Designing a nanobody against the signal recognition particle 19 kDa protein

A methionine near the end of a helix, flexible and greasy among charged neighbours, is the most distinctive residue of this site on the signal recognition particle 19 kDa protein. The binder was a nanobody, with binding loops CDR1, CDR2 and CDR3. All structures and binding outcomes were computed, with nothing measured at the bench.

Target sequence: MKDYDRIILWLDYFNSKFSRSCGRRVPTNLAVSSPTLEELVEAAKMLGYEVEAYKAKYPKRNYLESGYISIPKTKSKNAVIKEISKALAQVRGMKRQKS

Starting nanobody: QVQLQESGGGLVQAGGSLRLSCAASGYIEGIKNMGWYRQAPGKEREFVAAIASDGRTNYADSVKGRFTISRDNAKNTVYLQMNSLKPEDTAVYYCAAIRLRGGELNFYWGQGTQVTVSS

Predicted structure:
């Protein structure tokens, strides 16, 4: 599909410090605290996605800086959110390891 | 369980080339992505390249144009061709695999192979 359907994934979806009403879209046990845009980009790249990333304020909380990624839609957004949450946990785990 | 075995690391002069291999064995059904990560002394492990089962590739910006990932599905092996090597590429290179089966993602890591690029 040349004019691709793309999905938008906000950092807020994965932030364990937020309630679902504040934008979290995964259970807290699948979320990480205060994820960074860099971590989200790495998680999506880990899963093989072409990733575009943007800093932006989250629409429901326009007073807080956030960010989002845009990736090609290959499956339902909910399925992708769950994959990204698991990859993000892996990325966070790698950052705690030092050579 | 999936076992990953890296090979092909070593010492090379700047500007040189190396080819890394990673063979997957064990319960390999459902592997969707395989790829390479690296960790330099005192640094966090970082993404290098990945290839999906459908052949899609992805690269870190720092290696685009110099590194090429490929896959031999018959041998369940991925390769990383590293050209125009720089001292900054010095690291332990880890193979990684992602298996998706029944909605479950599992991540597997190899033990790593050392790549040292001398100036």
């Amino acid at each position: 599909m040349k004019d691709y359907d793309r999905i938008i994934l906000w950092l807020d979806y994965f932030n364990s410090k937020f309630s679902r009403s504040c934008g979290r879209r995964v259970p807290t046990n699948l979320a990480v605290s205060s994820p960074t845009l860099e971590e989200l980009v790495e998680a999506a790249k880990m899963l093989g996605y072409e990733v575009e990333a943007y800093k932006a304020k989250y629409p429901k909380r326009n007073y807080l800086e956030s960010g989002y990624i845009s990736i090609p839609k290959t499956k339902s957004k909910n399925a992708v959110i769950k994959e990204i949450s698991k990859a993000l946990a892996q990325v966070r785990g790698m950052k705690r390891q030092k050579s | 369980q999936v076992q990953l075995q890296e090979s092909g690391g070593g010492l090379v002069q700047a500007g040189g080339s190396l080819r890394l291999s990673c063979a997957a064995s064990g319960y390999i059904e459902g592997i969707k992505n395989m790829g390479w990560y690296r960790q330099a002394p005192g640094k966090e492990r970082e993404f290098v390249a990945a290839i999906a089962s459908d052949g899609r590739t992805n690269y870190a910006d720092s290696v685009k144009g110099r590194f090429t990932i490929s896959r031999d599905n018959a041998k369940n092996t991925v390769y990383l061709q590293m050209n125009s090597l720089k001292p900054e590429d010095t690291a332990v290179y880890y193979c990684a695999a992602i298996r998706l089966r029944g909605g479950e993602l599992n991540f597997y890591w190899g033990q790593g192979t050392q790549v040292t690029v001398s100036s």

Numbering runs sequentially along each chain and follows no antibody scheme. The starting nanobody, the first running best, could not be placed reliably on the target.

In round 1, introducing N33W in CDR1 with L100D and F107V in CDR3 was predicted to lower binding. Neither design had a trustworthy placement, so contacts could not explain the drop.

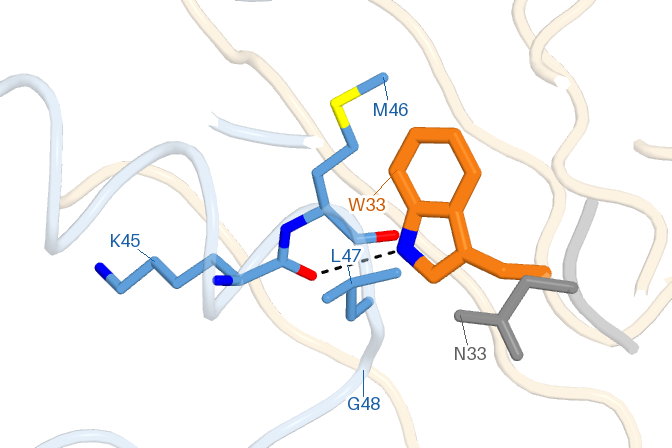
N33W near target K45, M46, L47 and G48, with the old side chain gray, the new one orange and target residues blue. These views use one predicted model apiece and draw its polar contacts as dashes; the text follows the consensus of the predictions, so the two can differ.

With N33S alone in round 2, the modelled complex seemed more tightly bound. The nanobody now settled into place, its serine hydrogen bonding to the backbone of target M46 and resting against target L47. A small hydroxyl side chain probably suited this close approach to the main chain. The change was carried forward.

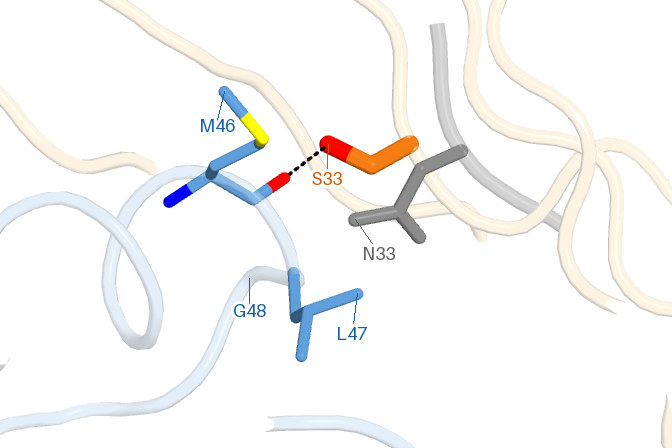
N33S beside target M46, L47 and G48.

In round 3, the binder with F107Y was expected to bind less avidly than the running best. The phenylalanine had lain against target M46, K86, A87 and Q90, whereas tyrosine kept only M46 and Q90. Binder Y37 gained a hydrogen bond to target E42, but binder L105 left target L47 and E83. The added hydroxyl may have fitted poorly in this version of CDR3.

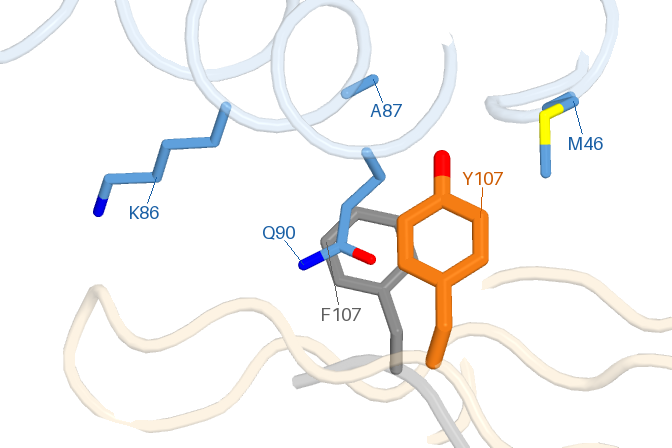
F107Y among target M46, K86, A87 and Q90.

Introducing A52M in CDR2 in round 4 lowered predicted binding. Alanine had touched target G48, and methionine reached L47 as well. However, binder K32 and L105 lost their hold on that leucine, suggesting that the longer side chain unsettled its surroundings here.

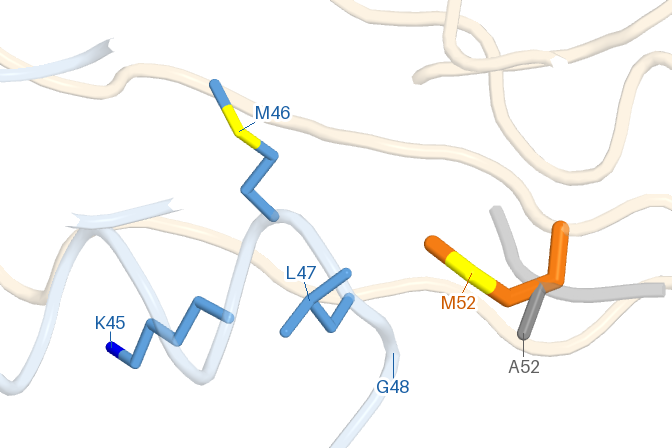
A52M near target K45, M46, L47 and G48.

With R56L and N58E in CDR2 and L105I in CDR3, the round 5 model seemed far more loosely bound. Binder N58 had leaned on target K45 and hydrogen bonded to the Y49 backbone, while binder R56 only grazed that loop. Binder L105 had covered target L47, E83 and K86. The variant had no dependable placement, and no single change could be blamed.

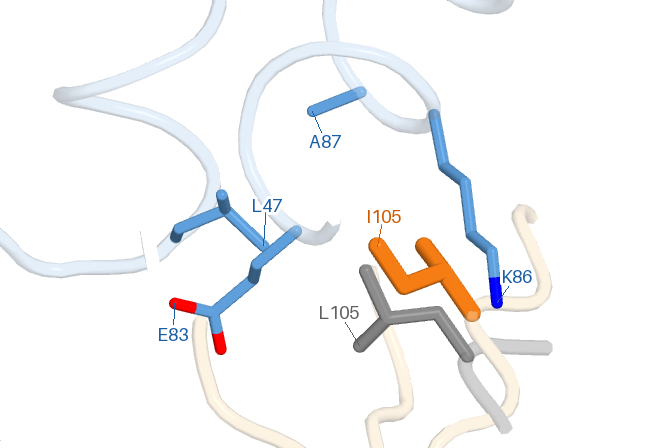
L105I among target L47, E83, K86 and A87.

In round 6, the binder with A52T, N58Y and L105S was expected to bind far less avidly than the running best. Its position became uncertain. Larger side chains may have crowded the target's G48 and Y49 loop, while serine offered little to replace leucine against target L47.

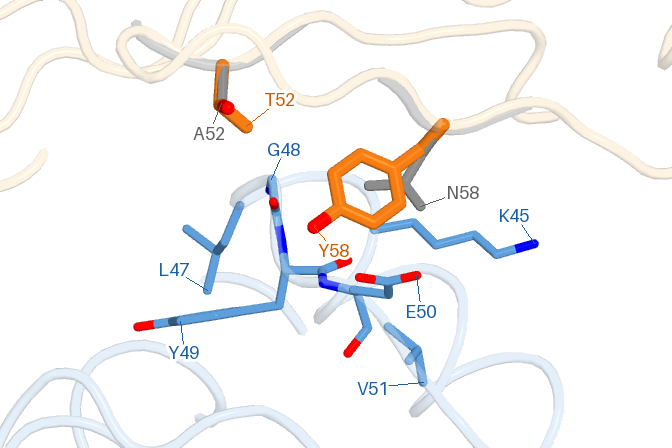
N58Y and A52T, laid onto the earlier design's pose, near target K45, G48, Y49 and E50.

Introducing K32I, A52L and I98V in round 7 sharply lowered predicted binding. Binder K32, in CDR1, had touched target L47 near the like-charged K75, and binder I98, in CDR3, had rested on target M46 and L47. Despite removing a possible repulsion, the variant could not be placed reliably.

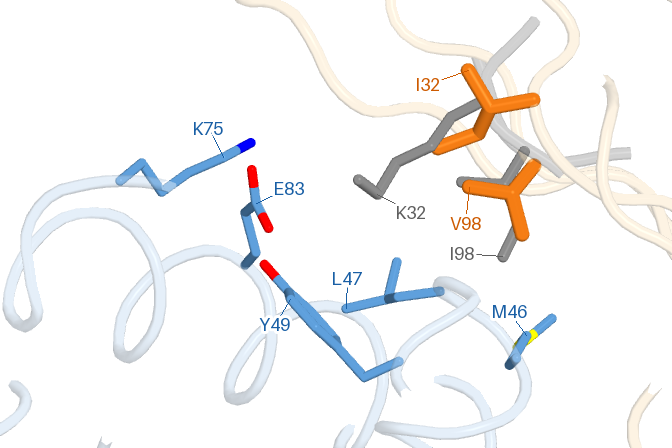
K32I and I98V near target M46, L47, K75 and E83.

With K32R, I98V and L105I in round 8, the modelled complex seemed about as tightly bound as before. Arginine, though still near target K75, formed a salt bridge with target E83 and hydrogen bonded to Y49 and the L47 backbone. Binder V98 and I105 both lost target L47, perhaps cancelling that gain. Their tolerance here suggested that other changes drove the losses in rounds 5 and 7. The running best still carried only N33S.

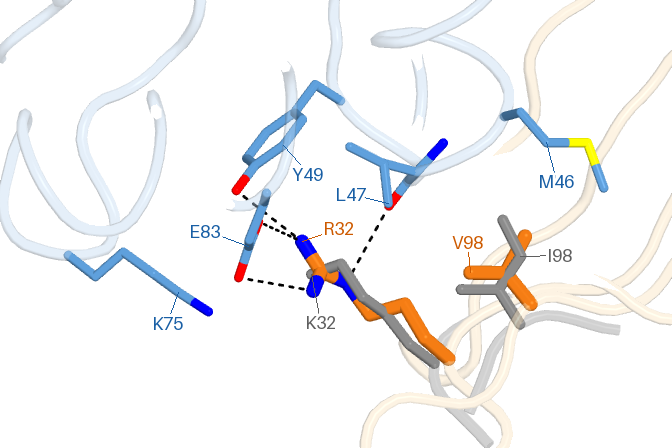
K32R and I98V near target M46, L47, Y49, K75 and E83.

In round 9, the binder with K32S, S33D and F107Y was expected to bind much less avidly. No clear binding arrangement emerged. Aspartate may have been a poor substitute beside the target M46 backbone, since it brings a charge and cannot donate a hydrogen bond, but its effect was not isolated.

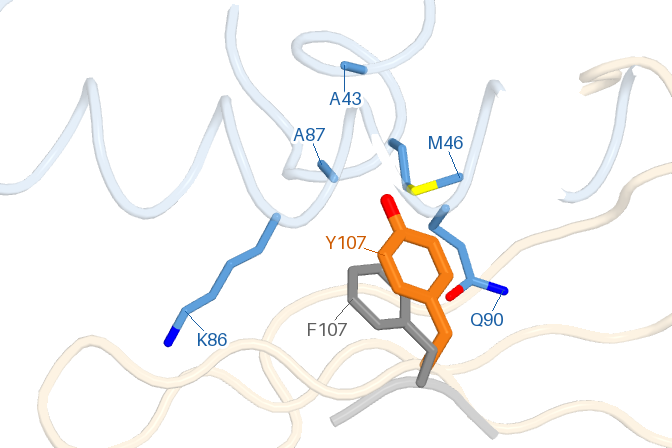
F107Y, laid onto the earlier design's pose, near target M46, K86, A87 and Q90.

Introducing K32I, A52L and L100D in round 10 greatly reduced predicted binding. Binder L100 had only brushed target K75 and E83, and the variant's contacts could not be read. Sharing K32I and A52L with round 7 cast suspicion on that pair, although aspartate might also have repelled target E83.

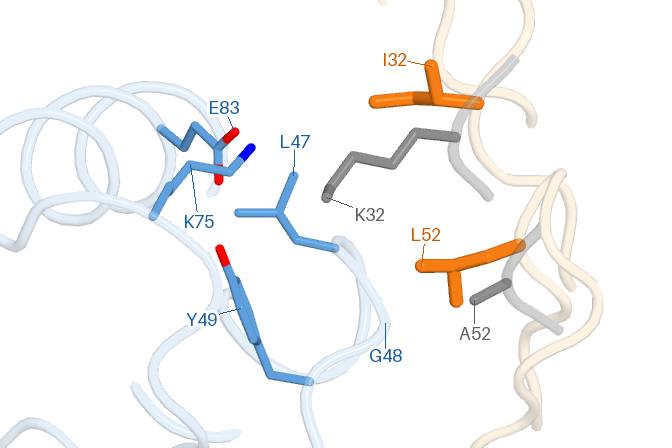
K32I and A52L near target L47, G48, K75 and E83.

With S33Y in round 11, the computed complex seemed far more loosely bound. The placement that had let serine bond to the target M46 backbone was lost, probably because an aromatic ring needed more room than this spot offered.

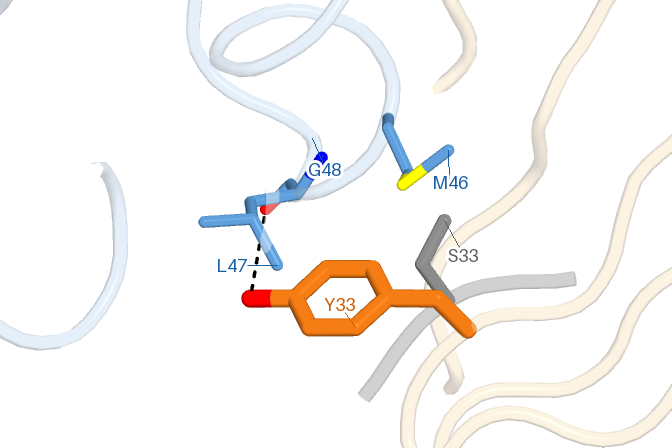
S33Y beside target M46, L47 and G48.

In round 12, the binder with A50T, Y59D and L105H was predicted to bind far less avidly. In CDR2, A50 had skimmed target K45 and Y59 had bonded to it through its own backbone. Histidine put a more polar ring where leucine had met target L47, but without a reliable placement the cause stayed open.

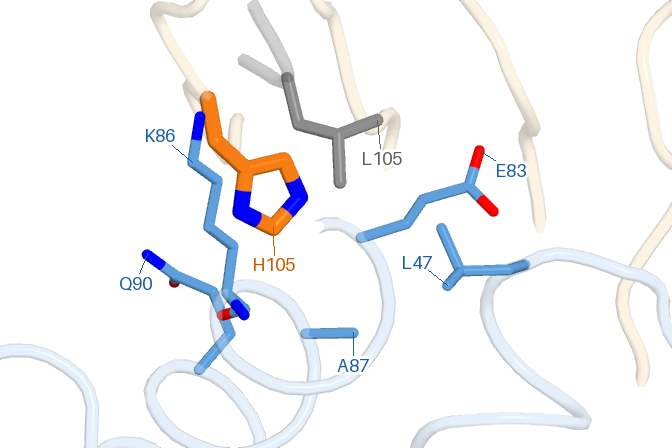
L105H among target L47, E83, K86, A87 and Q90.

Introducing S33Q in round 13 was predicted to lower binding. Glutamine kept the hydrogen bond to the target M46 backbone, but both it and binder K32 lost contact with target L47. The bond alone was apparently not enough, and the longer side chain may have held CDR1 away.

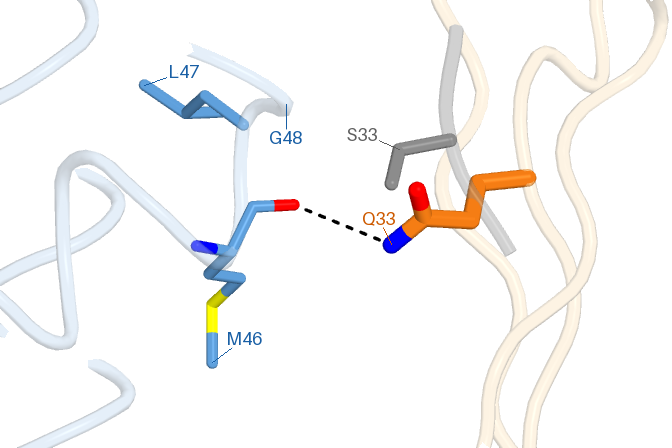
S33Q beside target M46, L47 and G48.

With I98Y in round 14, the modelled complex seemed more loosely bound. Isoleucine had nestled against target M46 and L47, whereas tyrosine left the nanobody without a settled position. The ring was plausibly too bulky.

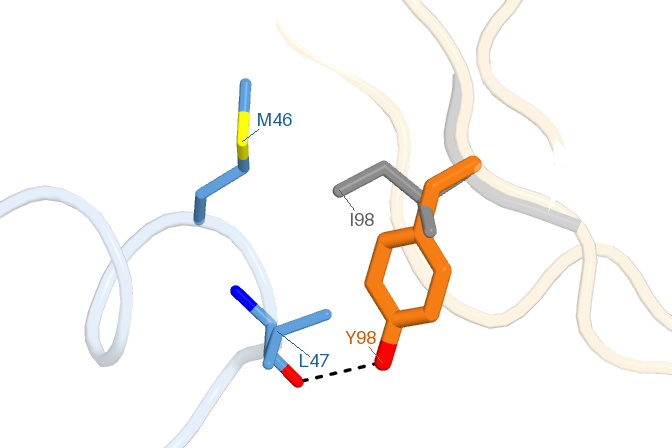
I98Y beside target M46 and L47.

In round 15, the binder with K32R, N58R and L100Q was expected to bind more avidly than the running best. Binder R32 again reached target E83 and the L47 backbone, and binder Q100 hydrogen bonded to E83, which leucine had scarcely met. Binder R58 bonded to the backbone of target K45 instead of Y49, while binder S33 lost its hydrogen bond. Giving the acidic E83 polar partners probably helped, though no change was isolated. All three were carried forward.

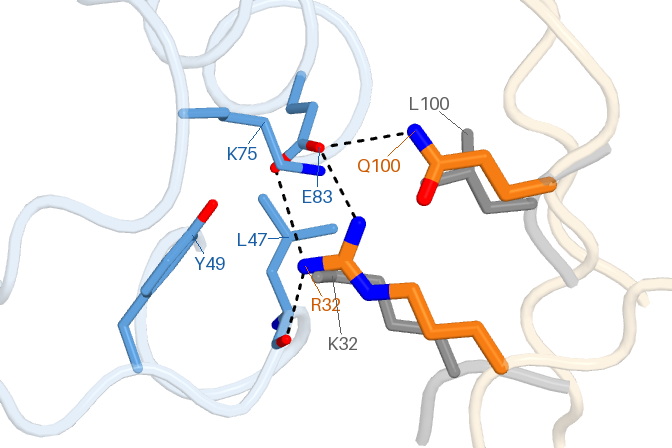
K32R and L100Q near target L47, Y49, K75 and E83.

Introducing I98N, L105F and F107V in round 16 lowered predicted binding steeply. Together the old CDR3 side chains had covered target M46 and the helix face from E83 to Q90. Reshaping them all at once probably spoiled that fit, and no convincing placement remained.

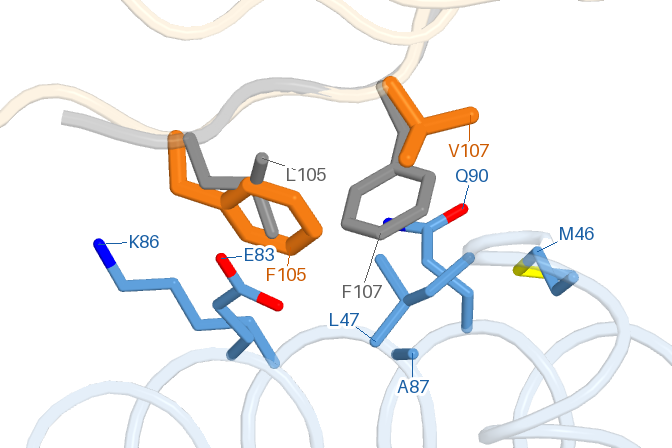
L105F and F107V, laid onto the earlier design's pose, near target M46, E83, K86 and Q90.

With R32L, R58N and G103N in round 17, the modelled complex seemed much more loosely bound. Leucine made no lasting target contact, and binder Q100 also let go of target E83. Binder N58 recovered its earlier contacts, and the backbone of N103 in CDR3 bonded to target K86. Losing the polar grip on E83 was a plausible cause.

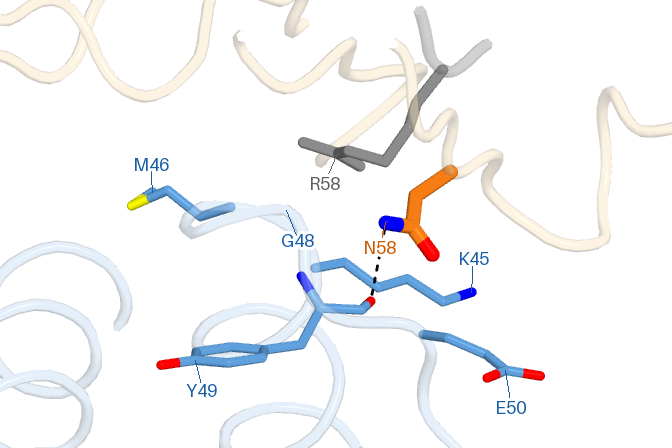
R58N near target K45, G48, Y49 and E50.

In round 18, the binder with A52M, I98A and F107Y was predicted to bind more avidly than the running best. The nanobody shifted, with M52 lying against target L47 and G48, and A98 only grazing target M46 and L47. Binder Y107 kept target M46, A87 and Q90, traded K86 for V91, and bonded to Q90 through its own backbone. Binder S33 regained its hydrogen bond. A52M and F107Y had each hurt alone in an earlier background, so the smaller alanine may have made room, though round 15's changes could also have mattered. All three were kept.

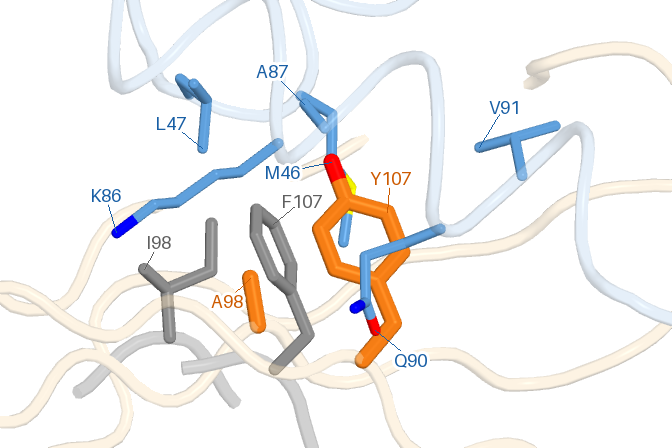
F107Y and I98A among target M46, L47, A87, Q90 and V91.

Introducing G35R, A97K and Y107V in round 19 was predicted to lower binding greatly. The variant had no reliable placement. Binder G35 in CDR1 and A97 in CDR3 had sat at the edge of target M46, where long, charged side chains would probably fit badly, and valine could hardly match tyrosine's reach.

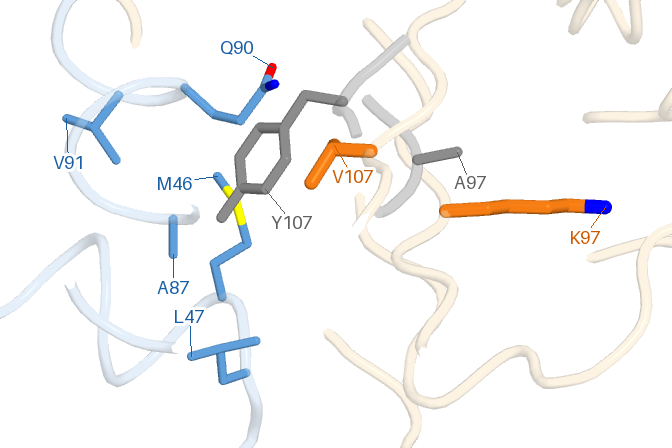
Y107V and A97K near target M46, A87, Q90 and V91.

The best design overall came from round 18 and was predicted to bind far better than the start. It carried K32R, N33S, A52M, N58R, I98A, L100Q and F107Y.

Final nanobody: QVQLQESGGGLVQAGGSLRLSCAASGYIEGIRSMGWYRQAPGKEREFVAAIMSDGRTRYADSVKGRFTISRDNAKNTVYLQMNSLKPEDTAVYYCAAARQRGGELNYYWGQGTQVTVSS

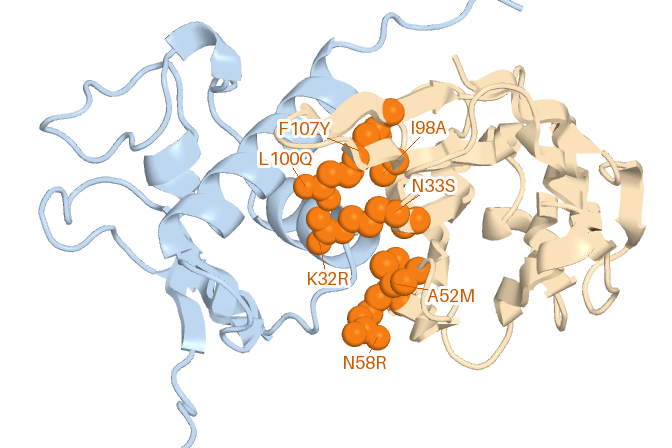
The final complex, with the target pale blue, the binder pale orange and side chains that differ from the start as orange spheres.

The predictions favored a binder that wrapped target M46 and L47 in nonpolar surface. Binder Y37, F47, A50 and Y107 surrounded the methionine, while M52 and L105 met the leucine. Around that core they favored hydrogen bonds to the target's backbone, from serine at binder position 33 and from arginines at 32, 56 and 58. Salt bridges joined binder R32 to target E83 and binder D61 to target K45. Only the serine's benefit was shown by a lone change.

The predictions also favored an aromatic ring at binder position 107, with tyrosine there and methionine at 52 succeeding only in a combination that included alanine at 98. They disfavored rings at 33 and 98 and every tested alternative to serine at 33. On the weaker evidence of combined changes, they also argued against nonpolar residues at 32, polar or aromatic ones at 105, valine at 107, and long, charged side chains at 35 and 97 beside target M46.